Designing a minibinder against an Hsp90 activator homologue

The target is an Activator of Hsp90 ATPase homologue 1/2-like C-terminal domain-containing protein from a Chloroflexota bacterium, possibly just one domain of it: MSNPKLEYQAYVRTTPGKLWDAITSPEQTRQYFYGLAVTSDWKPGASIKHLFPDGKSQVEGKVLEVEPGRKIVHTFATTGSTDGASRVTWEIQPMGAVTLLTLTHDDFDGETDTYRSVARGWNPVVSGLKTLLETGKPLEIPAPETAATG

The starting binder has 90 residues: SKLEEARDKILKLLEEYFKTRDKKVKEEILEILRESILEVMKRTGGGALNYQLLTGNYKIALQVPQMKTEEDYKKAVEHVEKFFKFLEKQ

Structure prediction before any mutation:
Amino acid sequence: MSNPKLEYQAYVRTTPGKLWDAITSPEQTRQYFYGLAVTSDWKPGASIKHLFPDGKSQVEGKVLEVEPGRKIVHTFATTGSTDGASRVTWEIQPMGAVTLLTLTHDDFDGETDTYRSVARGWNPVVSGLKTLLETGKPLEIPAPETAATG
Amino acid sequence: SKLEEARDKILKLLEEYFKTRDKKVKEEILEILRESILEVMKRTGGGALNYQLLTGNYKIALQVPQMKTEEDYKKAVEHVEKFFKFLEKQ
């Protein structure tokens, strides 16, 4: 295959509305998305930014589609990268007592540096989002070398 | 090295922040931390390591503004030292 695609799924013990809020609220994304505040007006054509605690952007893009409570599609471009923008899709499916999250990242121009950078990085985000919604507390994933006790 | 200088500067600023609670000192710590992370990310060319670097950065960034006791201060110093040791190995 010439264009790689990443897909992650999680069944989360939450409601569609709470999952939507966790994806679209910078205060919540800081708790599961590596400290990045994900901010946007969440309308087609709006910018989307992933901000470090000091307010600088790590990743930017444009919102392509919004179906409130159900779906967001946006582009994804790492600051300083020469790779073309890729596409991220968040899909929310109600399933009674649980809600299914599907996260897709595609539209890479082959196995780019961006692709390699994010290929394993979505797993902690999806895991952290699930933990936050189910427990009210962030998932703490130790970094190597800094994980001894803390 | 630049990472050693960044570490030493953050450690001095941590002590100053613990004593003064000056928000400008806190913000300087966070900026140096971010710049150090970005330098390692650029040098290593990305990949799964980037998310480990961001996780470590995030944990320290959470800890600094919540530092209140002498025990919190000692833990923050220890985490900064361990994190920069990790950065220097990359």

The site combines loops, strands and helices. The target's loops contribute Phe33 to Gly35, a stretch from Phe52 to Lys56, and another from Leu139 to Ala143. Its strands supply Gln58, Val59, Phe76 and Thr78, and its helices add Arg30 and several residues between Asp113 and Pro124.

Every structure and outcome here is a computed estimate, and nothing has been measured. Each candidate makes one or two swaps in the template, meaning the best design so far. The first template is the starting binder, which has no reliable predicted position on the target.

1. If the binder swaps tyrosine 58 to aspartate, its engagement with the target will likely be impaired. The swap replaces an aromatic ring in the third helix with a short, negatively charged side chain. Neither version docks convincingly, so there are no trustworthy contacts to explain the drop. Tyr58 stays.

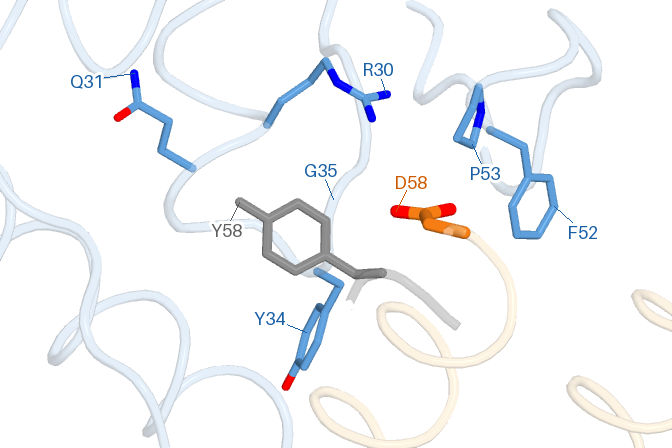
Tyrosine 58 to aspartate near the target's Arg30, Tyr34 and Gly35, with the old side chain in gray, the new one in orange and target residues in blue. Only one of the repeated predictions is pictured each time, with dashes for its possible hydrogen bonds; the text follows the consensus of the predictions, so the two can differ.

2. With leucine 30 to alanine in place, the target is predicted to be engaged about as well as by the template. This trims a hydrophobic side chain in the binder's second helix to a methyl group. Both versions lack a settled placement, so the tie says little about what the position needs. The template keeps its leucine.

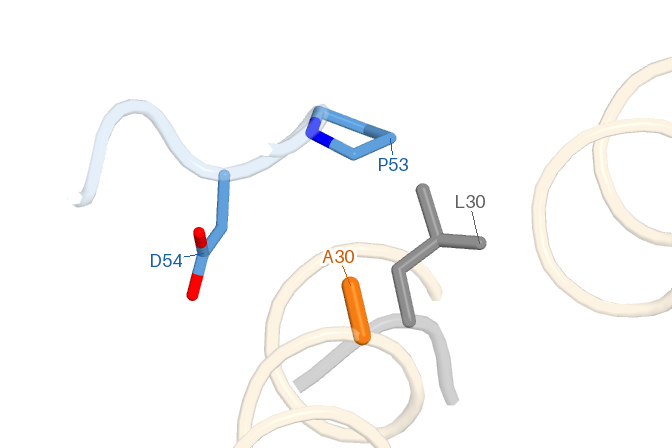
Leucine 30 to alanine, with the target's Pro53 and Asp54.

3. In terms of predicted binding, arginine 34 to tyrosine is a step backward from the template. One turn further along the same helix, a flexible, positive side chain becomes a neutral ring. The docking is uncertain before and after, so no particular contact can be blamed, and the swap is dropped.

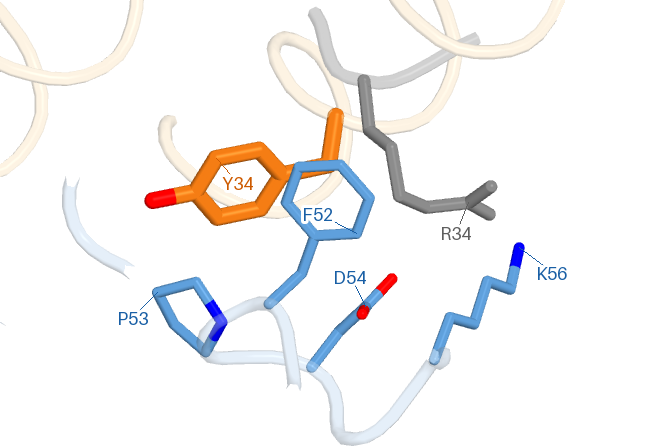
Arginine 34 to tyrosine, with the target's Phe52, Pro53, Asp54 and Lys56.

4. Under glutamate 31 to lysine, the modelled interface becomes stronger. The binder now has a credible placement, in which Lys31, on its second helix, just grazes the target's Asp54. So light a touch hardly explains the gain, but the charge reversal may: glutamate would repel that aspartate, while lysine can attract it even from a distance. This candidate becomes the template.

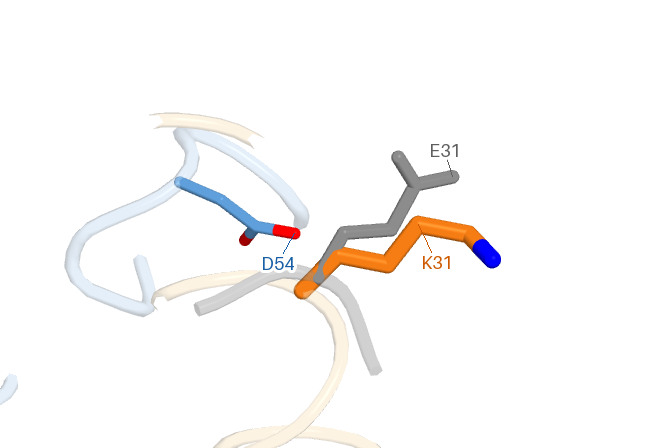
Glutamate 31 to lysine, with the target's Asp54.

5. It seems from the prediction that arginine 34 to histidine, together with asparagine 50 to methionine, is very unfavorable to binding. In the template, the binder's Arg34 lies against the target's Phe52, Asp54 and Lys56 and forms a salt bridge with Asp54. Asn50, in a binder loop, only brushes the target's Tyr34 and Ser117. After the swaps, the binder has no dependable placement. Losing the salt bridge is a plausible cause, since histidine is shorter and mostly uncharged, but the two effects cannot be separated. Neither swap is kept.

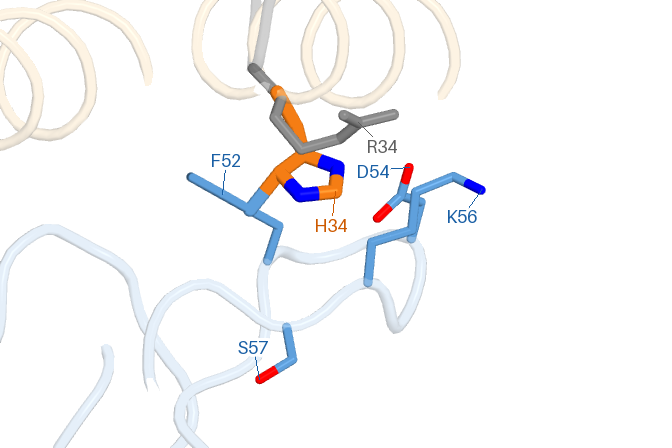
Arginine 34 to histidine, with the target's Phe52, Asp54, Lys56 and Ser57.

6. The arginine 34 to tyrosine swap is tried again, now with Lys31 present, and its predicted binding is judged far worse than the template's. The docking becomes uncertain once more, this time from a single change. Tyrosine could in principle rest against the target's Phe52, but it cannot form a salt bridge with Asp54. That suggests bulk alone is no substitute for arginine's reach and charge, and Arg34 remains.

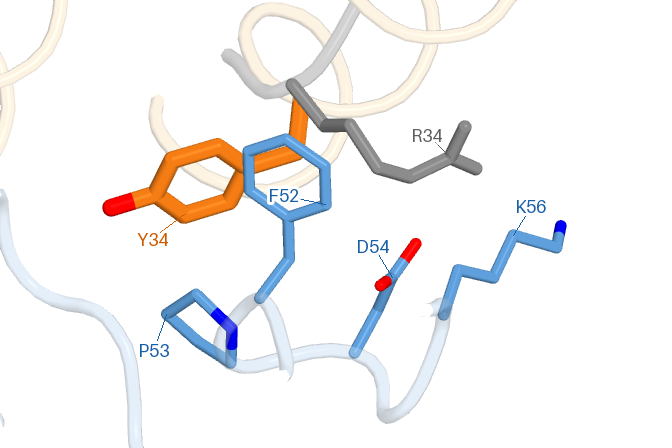
Arginine 34 to tyrosine in the Lys31 template, with the target's Phe52, Pro53, Asp54 and Lys56.

7. If the binder takes on leucine 38 to methionine and glycine 45 to leucine, its engagement will likely be preserved. Methionine leans on the target's Phe52 from the second helix, as leucine does. Loop position 45 makes no lasting contact with either side chain. The binder moves, and its Gln52 gains a hydrogen bond to the backbone of the target's Pro142, with no overall benefit. The template is unchanged.

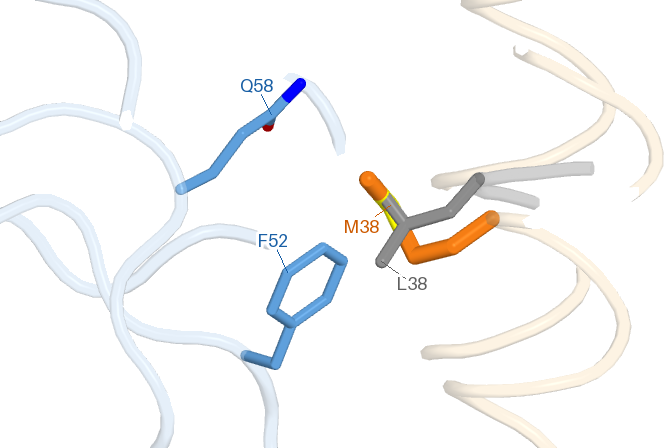
Leucine 38 to methionine, with the target's Phe52 and Gln58.

8. With leucine 38 to isoleucine in place, the target is expected to be engaged about as well as by the template. The binder shifts, but isoleucine still meets the target's Phe52. Leucine, methionine and isoleucine all make this contact, so it appears undemanding about side-chain shape. The swap is not carried forward.

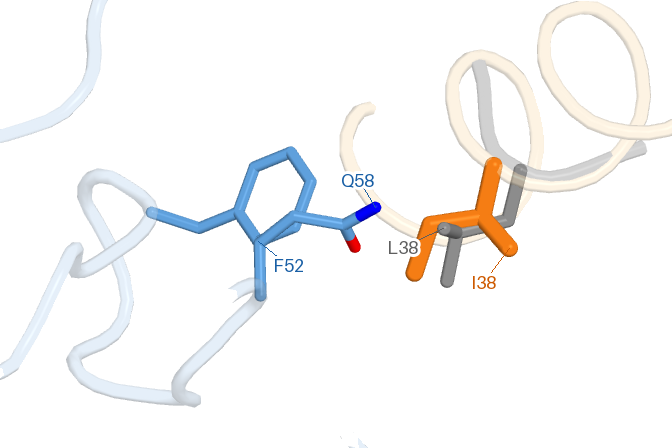
Leucine 38 to isoleucine, with the target's Phe52 and Gln58.

9. For predicted binding, lysine 31 to asparagine is a large step backward. The faint contact with the target's Asp54 gives way to a binder with no clear placement. Asparagine is neutral, so merely being rid of the original glutamate does not seem sufficient. Lysine's positive charge or its length probably contributes something, and it stays.

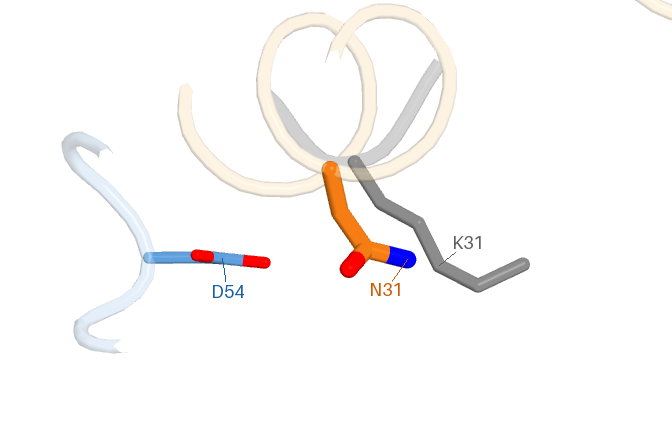
Lysine 31 to asparagine, with the target's Asp54.

10. Under leucine 30 to arginine plus tyrosine 51 to tryptophan, the computed interface becomes much weaker. In the template, the binder's Leu30 rests on the target's Pro53 and Asp54, while Tyr51, in the third helix, nestles against the target's Tyr34, Pro124 and Ile141. The candidate no longer docks reliably. Arginine may suit the proline surface poorly, or tryptophan may be too large for its space, but this pairing cannot tell us which. Both swaps are discarded.

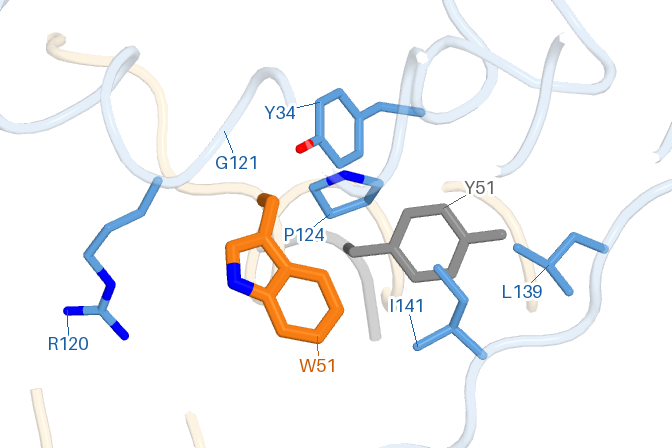
Tyrosine 51 to tryptophan, with target residues including Tyr34, Pro124 and Ile141.

11. The prediction suggests that leucine 38 to lysine, together with alanine 48 to proline, is highly favorable to binding. Lys38 keeps the contact with the target's Phe52 and adds hydrogen bonds to its Gln58 and the backbone of Thr79. Lysine can do both jobs because it has a hydrocarbon stem and a polar tip. In the binder's loop, Pro48 meets the target's Arg116, where alanine has no stable partner, and it may also stiffen the loop.

The binder repositions as well. Its Ile37 reaches the target's Phe52, its Tyr58 meets the target's Tyr34, and its Lys59 hydrogen-bonds to the backbone of the target's Ile141. Neither swap can take sole credit, and both enter the template.

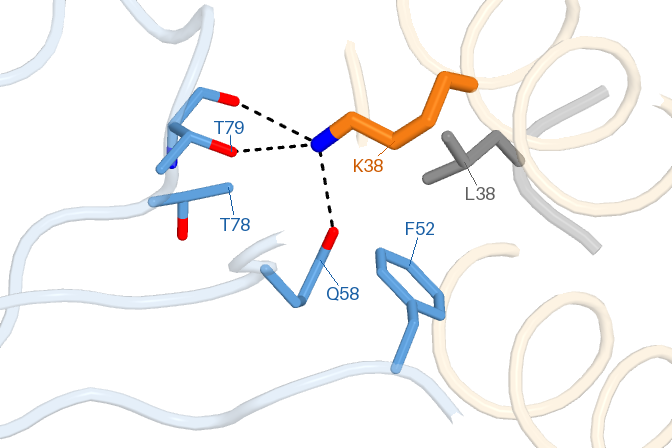
Leucine 38 to lysine, with the target's Phe52, Gln58, Thr78 and Thr79.

12. The lysine 31 to histidine variant is compared with this template, and its modelled binding is judged far worse. Lys31 still only skims the target's Asp54, yet replacing it leaves the docking in doubt. Glutamate, asparagine and histidine have now all done worse than lysine, which fits a need for a long, positive side chain near that aspartate. Lys31 is retained.

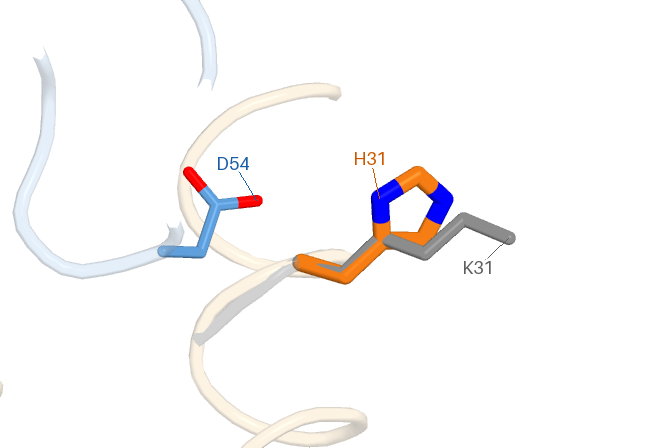
Lysine 31 to histidine beside the target's Asp54, with the variant laid onto the earlier design's pose.

13. If the binder swaps leucine 30 to valine, its engagement will likely be severely impaired. Leucine sits against the target's Pro53, and with valine the binder finds no secure position. Valine is shorter and less comfortable in a helix, either of which could matter. The earlier tie with alanine is no contradiction, because that template has no reliable docking to lose. Leu30 stays.

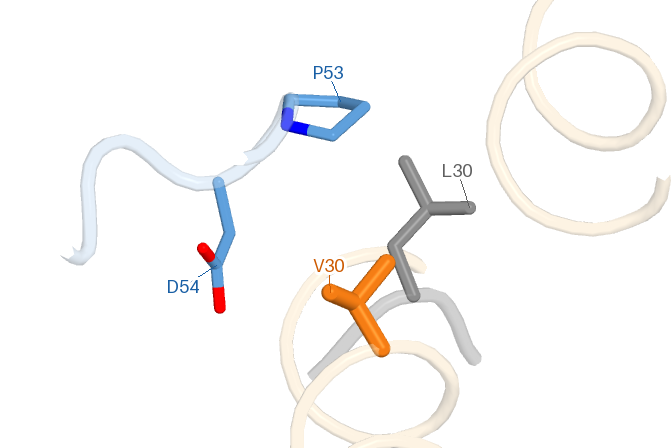
Leucine 30 to valine, with the target's Pro53 and Asp54.

14. With arginine 34 to leucine and isoleucine 37 to valine in place, the target is predicted to be engaged far worse than by the template. Leu34 still touches the target's Phe52 but gives up Lys56 and the salt bridge with Asp54. Val37, also in the second helix, loses isoleucine's contact with Phe52. As the binder shifts, its Leu30 leaves the target's Pro53, and Lys38 loses its hydrogen bonds to Gln58 and Thr79.

There are gains too: the binder's Tyr51 meets the target's Pro124 and Ile141, and the binder's Gln52 also reaches Ile141. These apparently cannot make up for the loosened second helix. The blame cannot be divided between the swaps, and neither is kept.

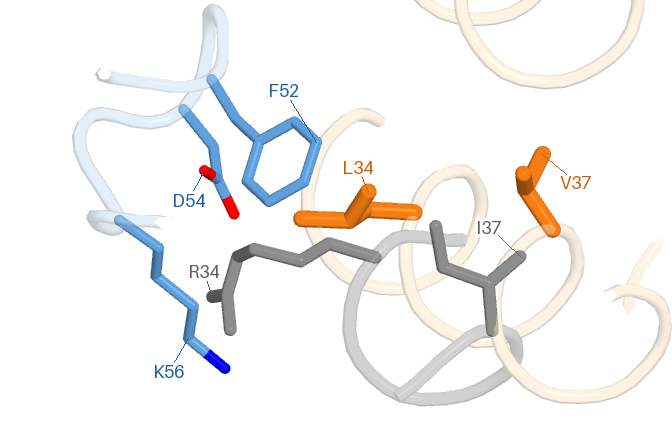
Arginine 34 to leucine and isoleucine 37 to valine, with the target's Phe52, Asp54 and Lys56.

15. In terms of computed binding, tyrosine 58 to phenylalanine is a major step backward. The binder's Tyr58 hydrogen-bonds to the backbone of the target's Arg30 and lies against its Tyr34 and Gly35. Phenylalanine, lacking the hydroxyl, merely rests on Arg30. The binder moves, Lys38 again loses its hydrogen bonds, and the binder's Leu54 parts from the target's Phe52. The hydroxyl probably helps hold this arrangement in register, so tyrosine remains.

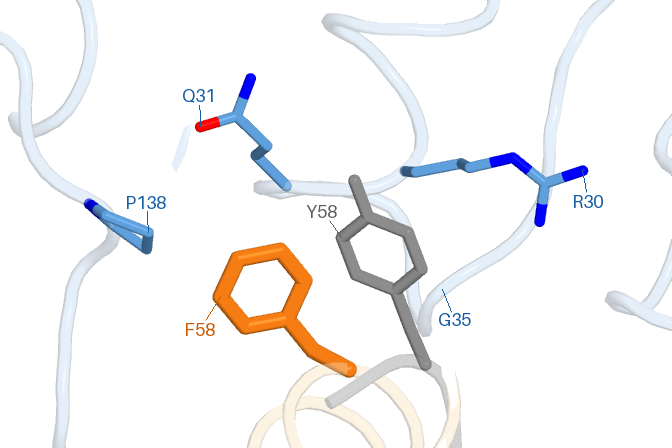
Tyrosine 58 to phenylalanine, with target residues including Arg30 and Gly35, and the old binder laid onto the new pose.

16. Under leucine 49 to phenylalanine, the predicted interface becomes stronger. Leucine at this binder loop position has no consistent contact with the target. Phenylalanine settles among the target's Phe33, Tyr34, Phe76, Val118, Gly121 and Trp122, and its backbone hydrogen-bonds to Ser117. A broad, flat ring seems well suited to this aromatic-rich pocket.

The binder shifts, bringing its Pro48 against the target's Val59 and Phe76, with a backbone hydrogen bond to Gln58. In exchange, the binder's Ile37 leaves the target's Phe52, its Lys38 loses the bond to Thr79, and its Tyr58 leaves the target's Tyr34. Filling the pocket appears to be worth these losses, and Phe49 joins the template.

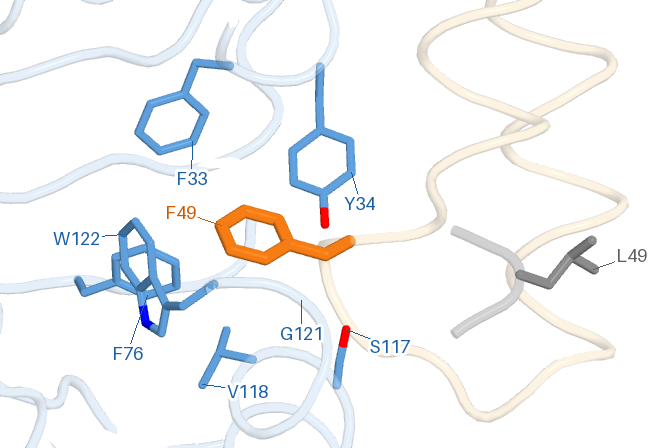
Leucine 49 to phenylalanine among the target's Phe33, Tyr34, Phe76, Val118 and Trp122, with the old binder laid onto the new pose.

17. It seems that arginine 34 to tyrosine, combined with lysine 59 to asparagine, is very unfavorable to modelled binding. Each swap removes a salt bridge: the binder's Arg34 pairs with the target's Asp54, and Lys59, in the third helix, pairs with the target's Glu140. Even with Phe49 present, no convincing placement survives. Tyrosine 34 fares badly on its own in earlier templates, so the cost of losing Lys59 remains unknown. The template keeps both charges.

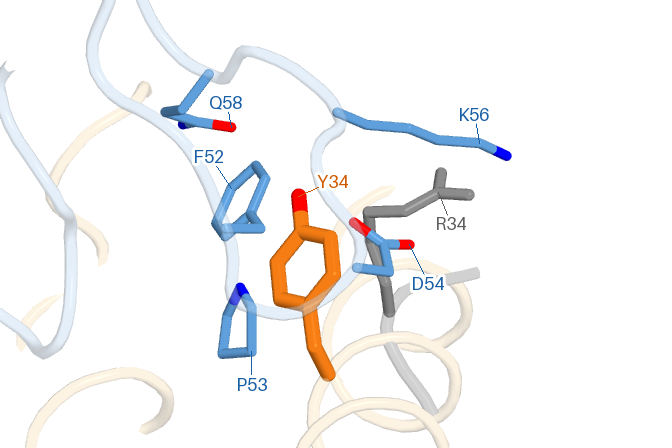
Arginine 34 to tyrosine, with the target's Phe52, Pro53, Asp54, Lys56 and Gln58.

18. The asparagine 50 to histidine variant is set against the template, and its predicted binding is judged far worse. The binder's Asn50 makes only a glancing contact with the target's Tyr34, and histidine holds none. The binder moves: its Leu30 trades the target's Pro53 for Asp54, and its Lys38 loses Phe52 and Gln58, although Arg34 picks up Gln58 and Ile37 regains Phe52. The local contacts do not explain so large a drop. Asparagine may help shape the loop leading into the third helix, and it stays.

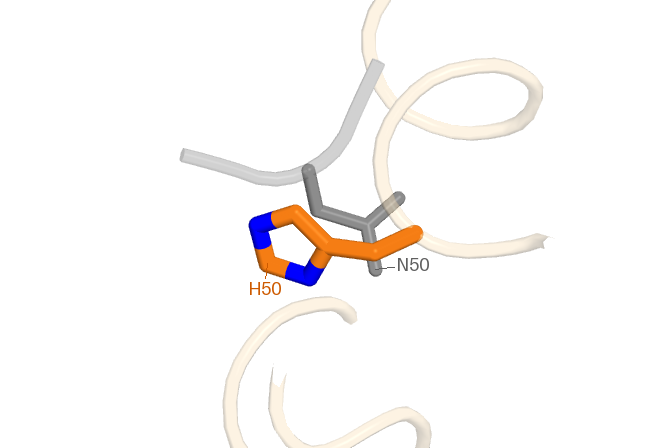
Asparagine 50 to histidine, with the old binder laid onto the new pose and no target residue close enough to be drawn.

The best design is candidate 16, which carries glutamate 31 to lysine, leucine 38 to lysine, alanine 48 to proline and leucine 49 to phenylalanine. It is predicted to bind far better than the starting binder, and its interface is modelled with confidence.

Its sequence is: SKLEEARDKILKLLEEYFKTRDKKVKEEILKILRESIKEVMKRTGGGPFNYQLLTGNYKIALQVPQMKTEEDYKKAVEHVEKFFKFLEKQ

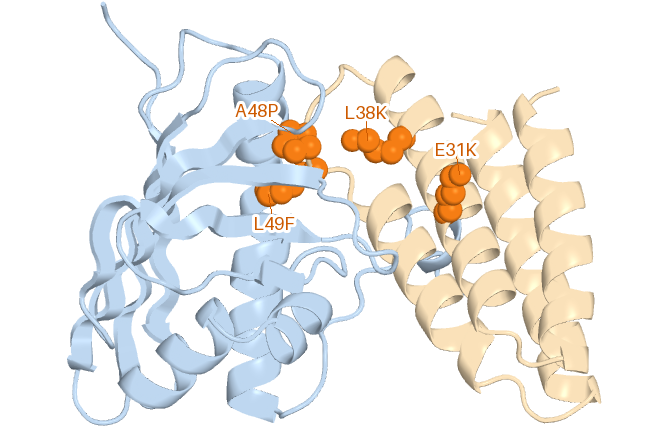
The whole final complex, with the target in pale blue, the binder in pale orange and the side chains that differ from the start as orange spheres.

So what does this target want? Along the binder's second helix, the predictions favor hydrophobic contact combined with positive charge. Leu30 covers the target's Pro53, Arg34 lies along Phe52 and pairs with Asp54, and Lys38 spans Phe52 and Gln58. Lysine is also preferred at binder position 31, although it is not among the final design's firm contacts.

In the binder's loop, the predictions favor phenylalanine at 49 to fill the target's aromatic pocket. Next to it, Pro48, only ever introduced together with Lys38, fits against the target's Val59, Phe76, Thr78, Thr114 and Val118.

On the third helix, the favored design has tyrosines at 51 and 58. Tyr51 lies against the target's Tyr34, Pro124 and Ile141, hydrogen-bonding to the Ile141 backbone, while Tyr58 rests on its Arg30 and Gly35. The binder's Lys59 pairs with the target's Glu140, and its Gln52, Leu54, Thr55 and Ala61 add further contacts, though none of these is tested alone.

The predictions argue against giving up the positive charge at binder position 31 or 34, shortening Leu30 to valine, replacing Tyr58 with phenylalanine or aspartate, and putting histidine at 50. Positions 31 and 50 also call for care with residues that hardly touch the target, since changing one can unsettle the whole modelled interface.